Side-chain swaps in a minibinder against bacterial DNA-deoxyinosine glycosylase

The surface that this 75-residue minibinder covered on bacterial DNA-deoxyinosine glycosylase consisted of a helix face and the loops around it, including stretches near both ends of the target chain.

Target sequence: MTKRIAGFPPVCASDARVLILGTMPSVKSLEQAFYYGHPRNAFWPIMADVLNAPLPTTREEKAALITVNGIALWDVCAECVRPGSLDSDIRDVVPNDIPALFAACPRISRVLFNGAAAEKLYRKHIGPLPEGCASRRMPSTSPAYTMPYAQKLSRWRAALEEVLWLNRQG

Starting binder sequence: QRVRLSPEELDALAEGFAEELGIAPEPVRRAIRAQAPLSVLPPEDYAEFRRAYRQGYPPAALLEMFLRLRRRAAQ

The predicted pose of the binder on its target:
Amino acid sequence: MTKRIAGFPPVCASDARVLILGTMPSVKSLEQAFYYGHPRNAFWPIMADVLNAPLPTTREEKAALITVNGIALWDVCAECVRPGSLDSDIRDVVPNDIPALFAACPRISRVLFNGAAAEKLYRKHIGPLPEGCASRRMPSTSPAYTMPYAQKLSRWRAALEEVLWLNRQG
Amino acid sequence: QRVRLSPEELDALAEGFAEELGIAPEPVRRAIRAQAPLSVLPPEDYAEFRRAYRQGYPPAALLEMFLRLRRRAAQ
Repeated sequence: MTKRIAGFPPVCASDARVLILGTMPSVKSLEQAFYYGHPRNAFWPIMADVLNAPLPTTREEKAALITVNGIALWDVCAECVRPGSLDSDIRDVVPNDIPALFAACPRISRVLFNGAAAEKLYRKHIGPLPEGCASRRMPSTSPAYTMPYAQKLSRWRAALEEVLWLNRQG
Repeated sequence: QRVRLSPEELDALAEGFAEELGIAPEPVRRAIRAQAPLSVLPPEDYAEFRRAYRQGYPPAALLEMFLRLRRRAAQ
């Protein structure tokens, strides 16, 4: 069975400093109509912890939390075929216009790939990052990636603290 | 020394973010108030921001000014 699926628009404000890229929405995210919607996905708990904020529960709270902190969200794929639920099954990719996002948000200096597949798809379908922009491959926040939560949190915190001004003194 | 923006000034910044996002301002007000350490400026920068606020600058202009001033203060 062939499934053609479409992803979400980006969530950003023009002052964004870091772009987080996944591959495309999971089944649960599509059902919830917003990013990282699976109840066991570590993304939102990690964002709340790193940003010293209450866990956001609505799509508006989630968008607000990341954007006031200079974080933009998107995925590499605008459309693709994913017969199952695995990133390795992704084919027939139509990429998002991420170069246009970089133009709209010129202060982005870091890209964090949420999982290895996102980085591989980005390099295949989009190519280089803008001059002066660096990237990191992050441990996937998906519950399918079994790294313990504390380790995921540690890796994500370190990467975000490199680019964001965060108040560590309280 | 840094000066914290007033609740009213923070609400104006939240309006600016809400306009960019196309969402209601209430969740943005909650988010920006929870991030209070990001809402402080050195006294001279705050004086500039407060003058613009009192002059009735629109929320989008206040947001742009605040983010520029915050970036300068972080350097």

All structures and outcomes here were predicted by computation, and none was checked in the laboratory. Each design was compared with the reference, meaning the best binder up to that point, initially the starting sequence.

Swapping in p.Leu38Lys gave a binder predicted to be stronger. In the binder's second helix, leucine had rested against target Asn69, whereas lysine lay against target Trp165. Its long, flexible chain may have suited this partly polar edge better. This design became the reference.

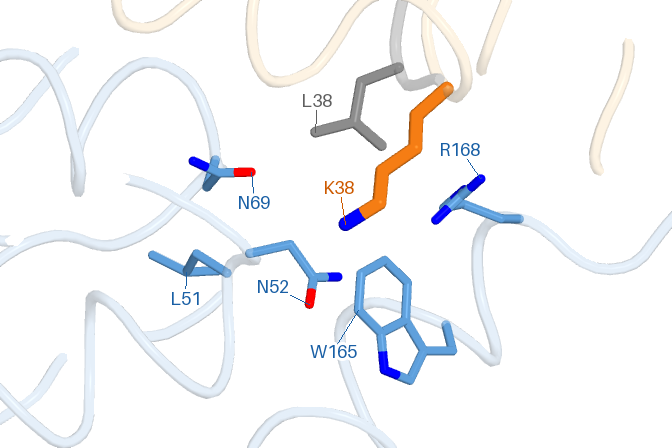
The p.Leu38Lys swap near target Asn69 and Trp165, with the old side chain gray, the new one orange and target residues blue. In every panel, a dashed line is a polar contact in that particular model; the text counts only contacts that most of the models share.

In a phrase, the prediction for p.Pro27Thr was far worse. Proline in the second helix had met target Glu60 and Glu61, but with threonine the binder could not be placed reliably. The rigid ring may have set the local backbone shape, and it was kept.

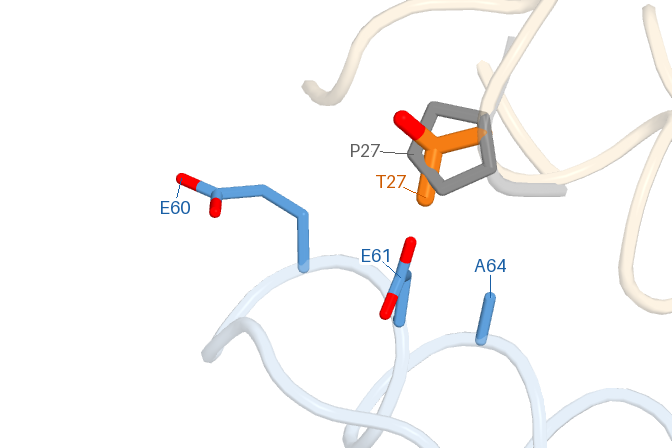
The p.Pro27Thr swap with target Glu60, Glu61 and Ala64.

What p.Phe17Ser produced was far weaker predicted binding. Phenylalanine in the first helix had covered target Ala13 and Val68, and the serine design had no dependable bound arrangement. A small polar group probably could not fill that hydrophobic space. The reference stood.

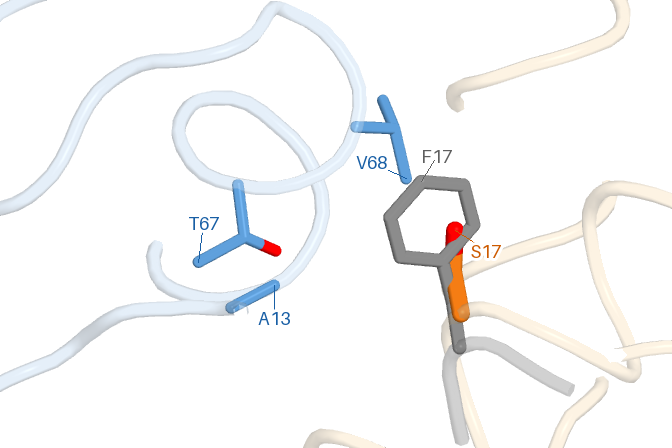
The p.Phe17Ser swap with target Ala13, Thr67 and Val68.

Evaluated next, p.Glu20Arg was predicted to bind far more weakly than the reference. Glutamate in the first helix had touched target Ala13 and Ser14, hydrogen bonding to the serine's backbone and side chain. Arginine left the binding geometry uncertain, perhaps because its longer, positive side chain fitted this loop poorly. It was dropped.

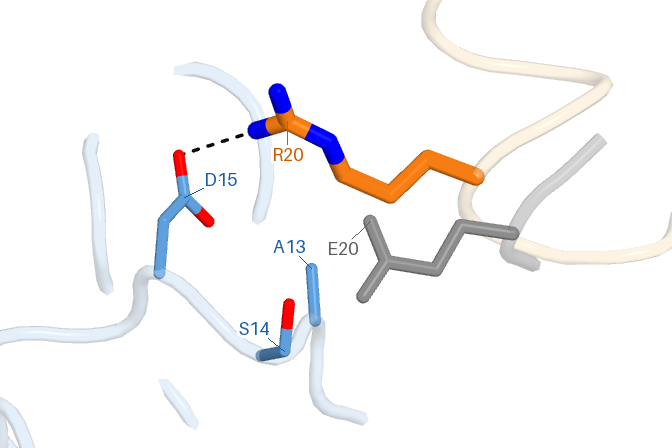
The p.Glu20Arg swap with target Ala13, Ser14 and Asp15.

The p.Ser39Phe design, built from the reference, was modelled as the stronger binder. Serine in this binder loop had made no lasting target contact, and phenylalanine only grazed target Val68. Binder Lys38, however, gained hydrogen bonds to the target's Leu51 backbone and Asn69, while binder Ala31 and Gln35 lost packing against target Val68 and Asn69, respectively. The benefit may therefore have been partly indirect. The new reference carried Lys38 and Phe39.

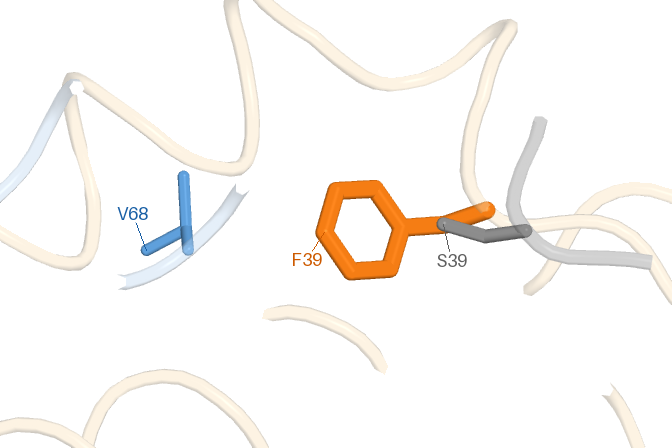
The p.Ser39Phe swap with target Val68.

With p.Gln35Asn introduced, computed affinity fell. Glutamine in the second helix had hydrogen bonded to the backbone of target Asn52; asparagine merely brushed target Leu51, Ala53, Leu65, Val68 and Asn69. The same amide on a chain one carbon shorter apparently lacked the reach, so glutamine stayed.

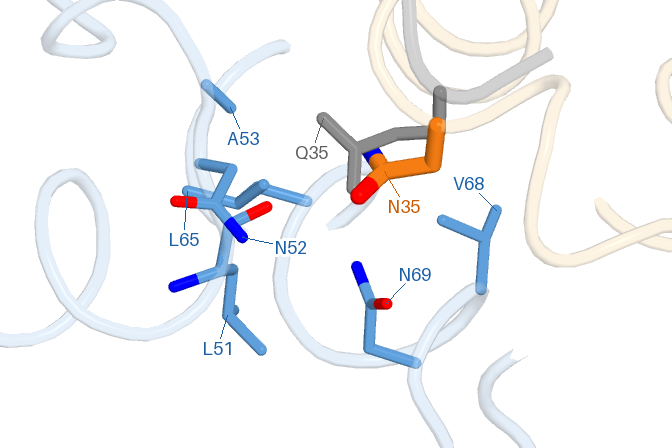
The p.Gln35Asn swap with target Leu51, Asn52, Ala53, Leu65, Val68 and Asn69.

Swapping in p.Ala31Val made the binder far stronger in the predictions. Alanine in the second helix had touched only target Ala64, whereas valine also reached Glu61 and Leu65. Binder Gln35 gained a hydrogen bond to target Asn69 as well. The added methyl groups probably filled spare room against the target helix. Val31 joined Lys38 and Phe39 in the reference.

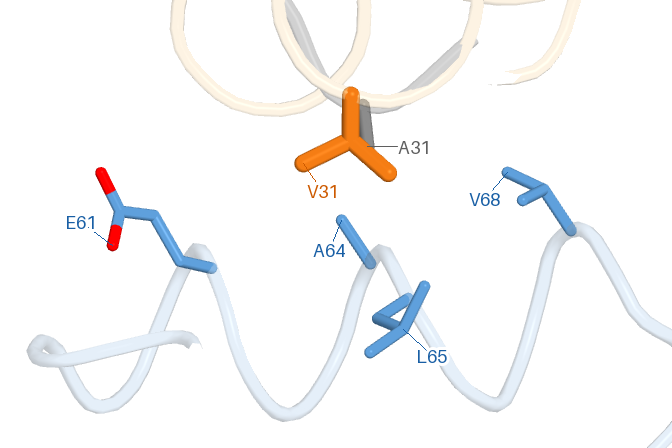
The p.Ala31Val swap with target Glu61, Ala64, Leu65 and Val68.

In a word, the predicted effect of p.Arg2Ser was neutral. Neither residue, in the loop at the binder's amino terminus, stayed in contact with the target, which probably explained the indifference. The reference was unchanged.

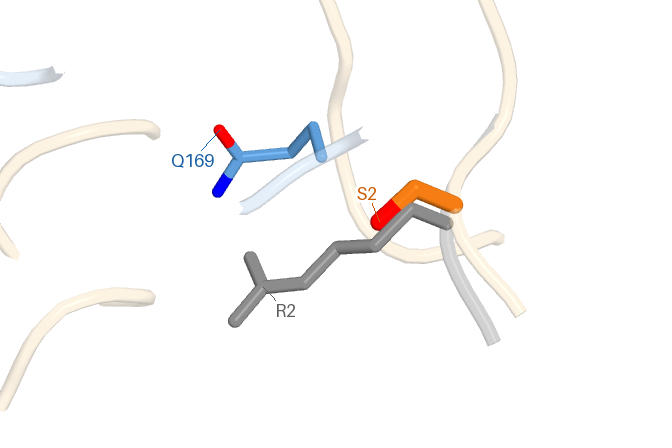
The p.Arg2Ser swap with target Gln169.

What p.Arg2Gln produced was essentially unaltered predicted binding. Glutamine skimmed target Gly170, where arginine had had no regular partner, and binder Leu21 lost contact with target Ala63. Neither difference seemed to matter much, and arginine stayed.

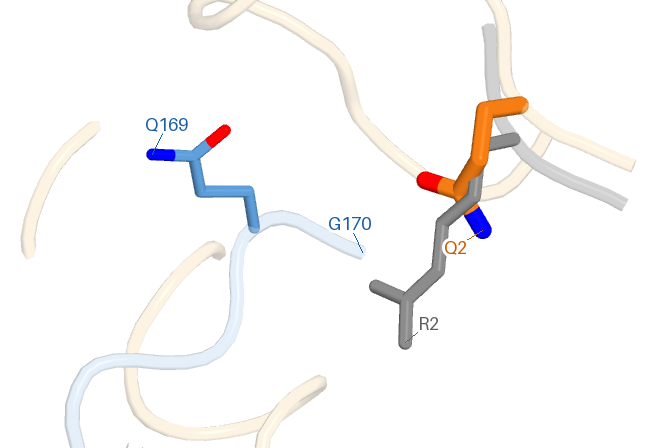
The p.Arg2Gln swap with target Gln169 and Gly170.

On evaluation, p.Phe39His was expected to bind more weakly than the reference. Histidine kept the faint contact with target Val68 and added another with Trp165. Elsewhere, binder Pro27, Val31 and Lys38 gained packing, but binder Phe17 and Leu21 lost some, and Gln35 lost its hydrogen bond to the target's Asn52 backbone. With serine and histidine both inferior to phenylalanine, the position seemed to prefer a hydrophobic ring. Phe39 was retained.

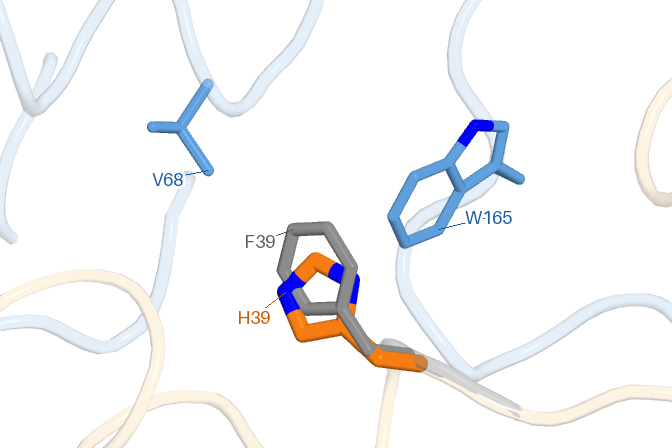
The p.Phe39His swap with target Val68 and Trp165.

Built from the same reference, the p.Glu20Tyr design was the weaker binder as modelled. Tyrosine lay against target Ala13 and Ser14 and kept the hydrogen bond to the serine's backbone, but not the one to its side chain. As with arginine, bulk may have been a liability beside this loop. The swap was set aside.

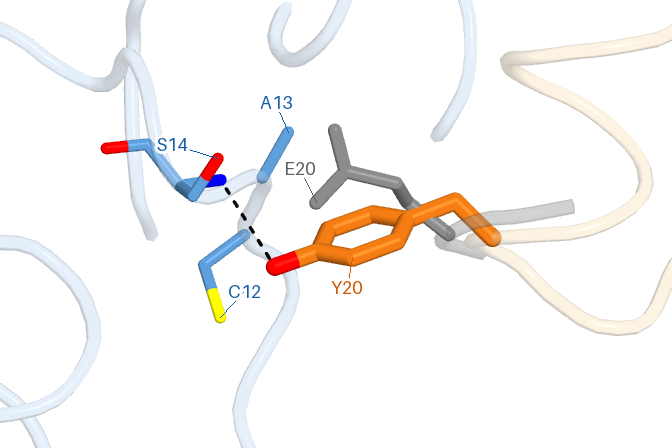
The p.Glu20Tyr swap with target Cys12, Ala13 and Ser14.

With p.Phe17Met introduced, predicted affinity fell sharply. Methionine touched target Thr67 and Val68, as phenylalanine had in the reference, and also Ala13. Binder Phe39 settled against target Val68, while binder Leu21 lost target Ala63. These contacts did not explain so large a drop. Together with the serine result, it suggested a need for the ring's broad, rigid shape, and Phe17 stayed.

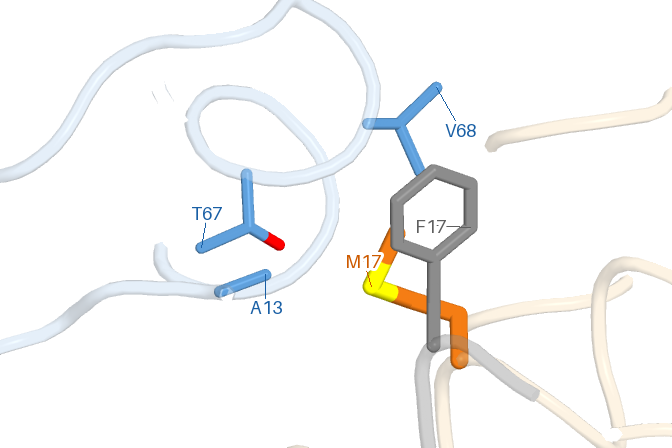
The p.Phe17Met swap with target Ala13, Thr67 and Val68.

Swapping in p.Ala74Leu left predicted binding much like that of the reference. Alanine and leucine, in the binder's fourth helix, both leaned on target Trp165. The extra hydrophobic bulk found no new partner and was not carried forward.

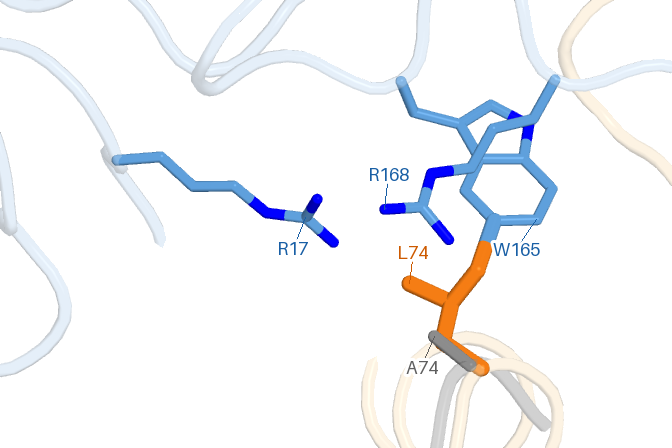
The p.Ala74Leu swap with target Arg17, Trp165 and Arg168.

Summed up in a word, the prediction for p.Val28Ile was worse. Both residues sat against target Ala64 from the second helix. Binder Pro27 and Val31 gained packing, but binder Phe17 lost target Thr67, Leu21 lost target Ala63, and Gln35 lost its hydrogen bond to the target's Asn52 backbone. An extra carbon in an already snug spot may have shifted the binder. Valine was kept.

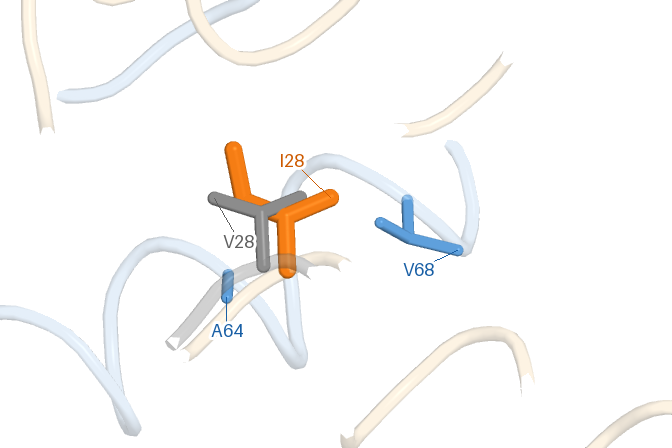
The p.Val28Ile swap with target Ala64 and Val68.

What p.Glu20Gln produced was about the same computed binding. Glutamine preserved the contact with target Ala13 and the hydrogen bond to the Ser14 backbone. The bond to the serine's side chain disappeared, as did binder Phe17's contact with target Thr67. Neither that bond nor the negative charge therefore seemed essential, which pointed to size or shape as tyrosine's problem. The reference kept glutamate.

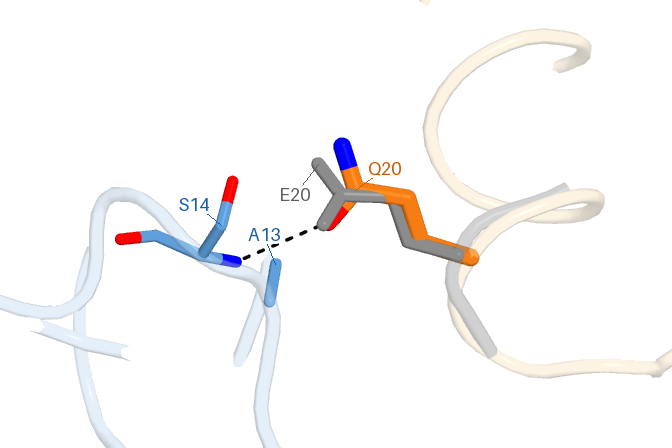
The p.Glu20Gln swap with target Ala13 and Ser14.

When evaluated, p.Ala74Trp was predicted to bind about as strongly as the reference. Like alanine and leucine, tryptophan rested on target Trp165 alone, suggesting an open rim that tolerated bulk without rewarding it. Alanine stayed.

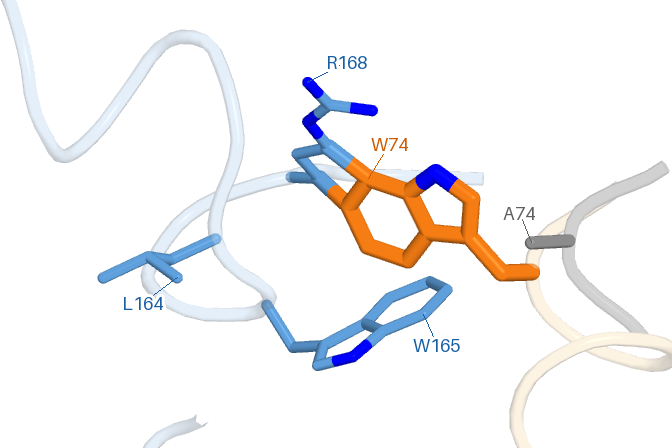
The p.Ala74Trp swap with target Leu164, Trp165 and Arg168.

The best design of the series combined p.Ala31Val, p.Leu38Lys and p.Ser39Phe. It was predicted to bind far better than the starting binder, and its interface was modelled with confidence.

Final binder sequence: QRVRLSPEELDALAEGFAEELGIAPEPVRRVIRAQAPKFVLPPEDYAEFRRAYRQGYPPAALLEMFLRLRRRAAQ

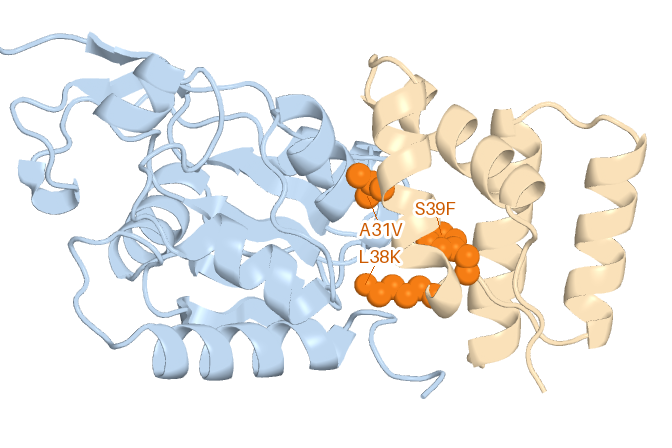
The whole final complex, with the target pale blue, the binder pale orange and the side chains that differ from the start as orange spheres.

The predictions favored a closely fitted hydrophobic core against the target helix running from Glu60 to Asn69. On the binder, that meant an aromatic Phe17 over target Thr67 and Val68, a rigid Pro27 beside target Glu60, and compact valines at positions 28 and 31 around target Ala64. Fit appeared to count for more than bulk, since growing to valine at 31 brought the largest gain while growing beyond it at 28 hurt.

Around that core, they favored glutamate or glutamine at binder position 20 to meet the target's Ser14 backbone, and the long polar chains of binder Gln35 and Lys38 to reach the target backbone around Leu51 and the Asn69 side chain. A hydrophobic Phe39 helped despite little direct contact. Binder positions 2 and 74 were indifferent to the swaps tried, and the salt bridges from binder Arg30 and Arg71 to target Glu61 and Asp15, respectively, went untested. The binder choices to avoid, according to the predictions, were serine or methionine at 17, arginine or tyrosine at 20, threonine at 27, isoleucine at 28, a shorter amide at 35, and serine or histidine at 39.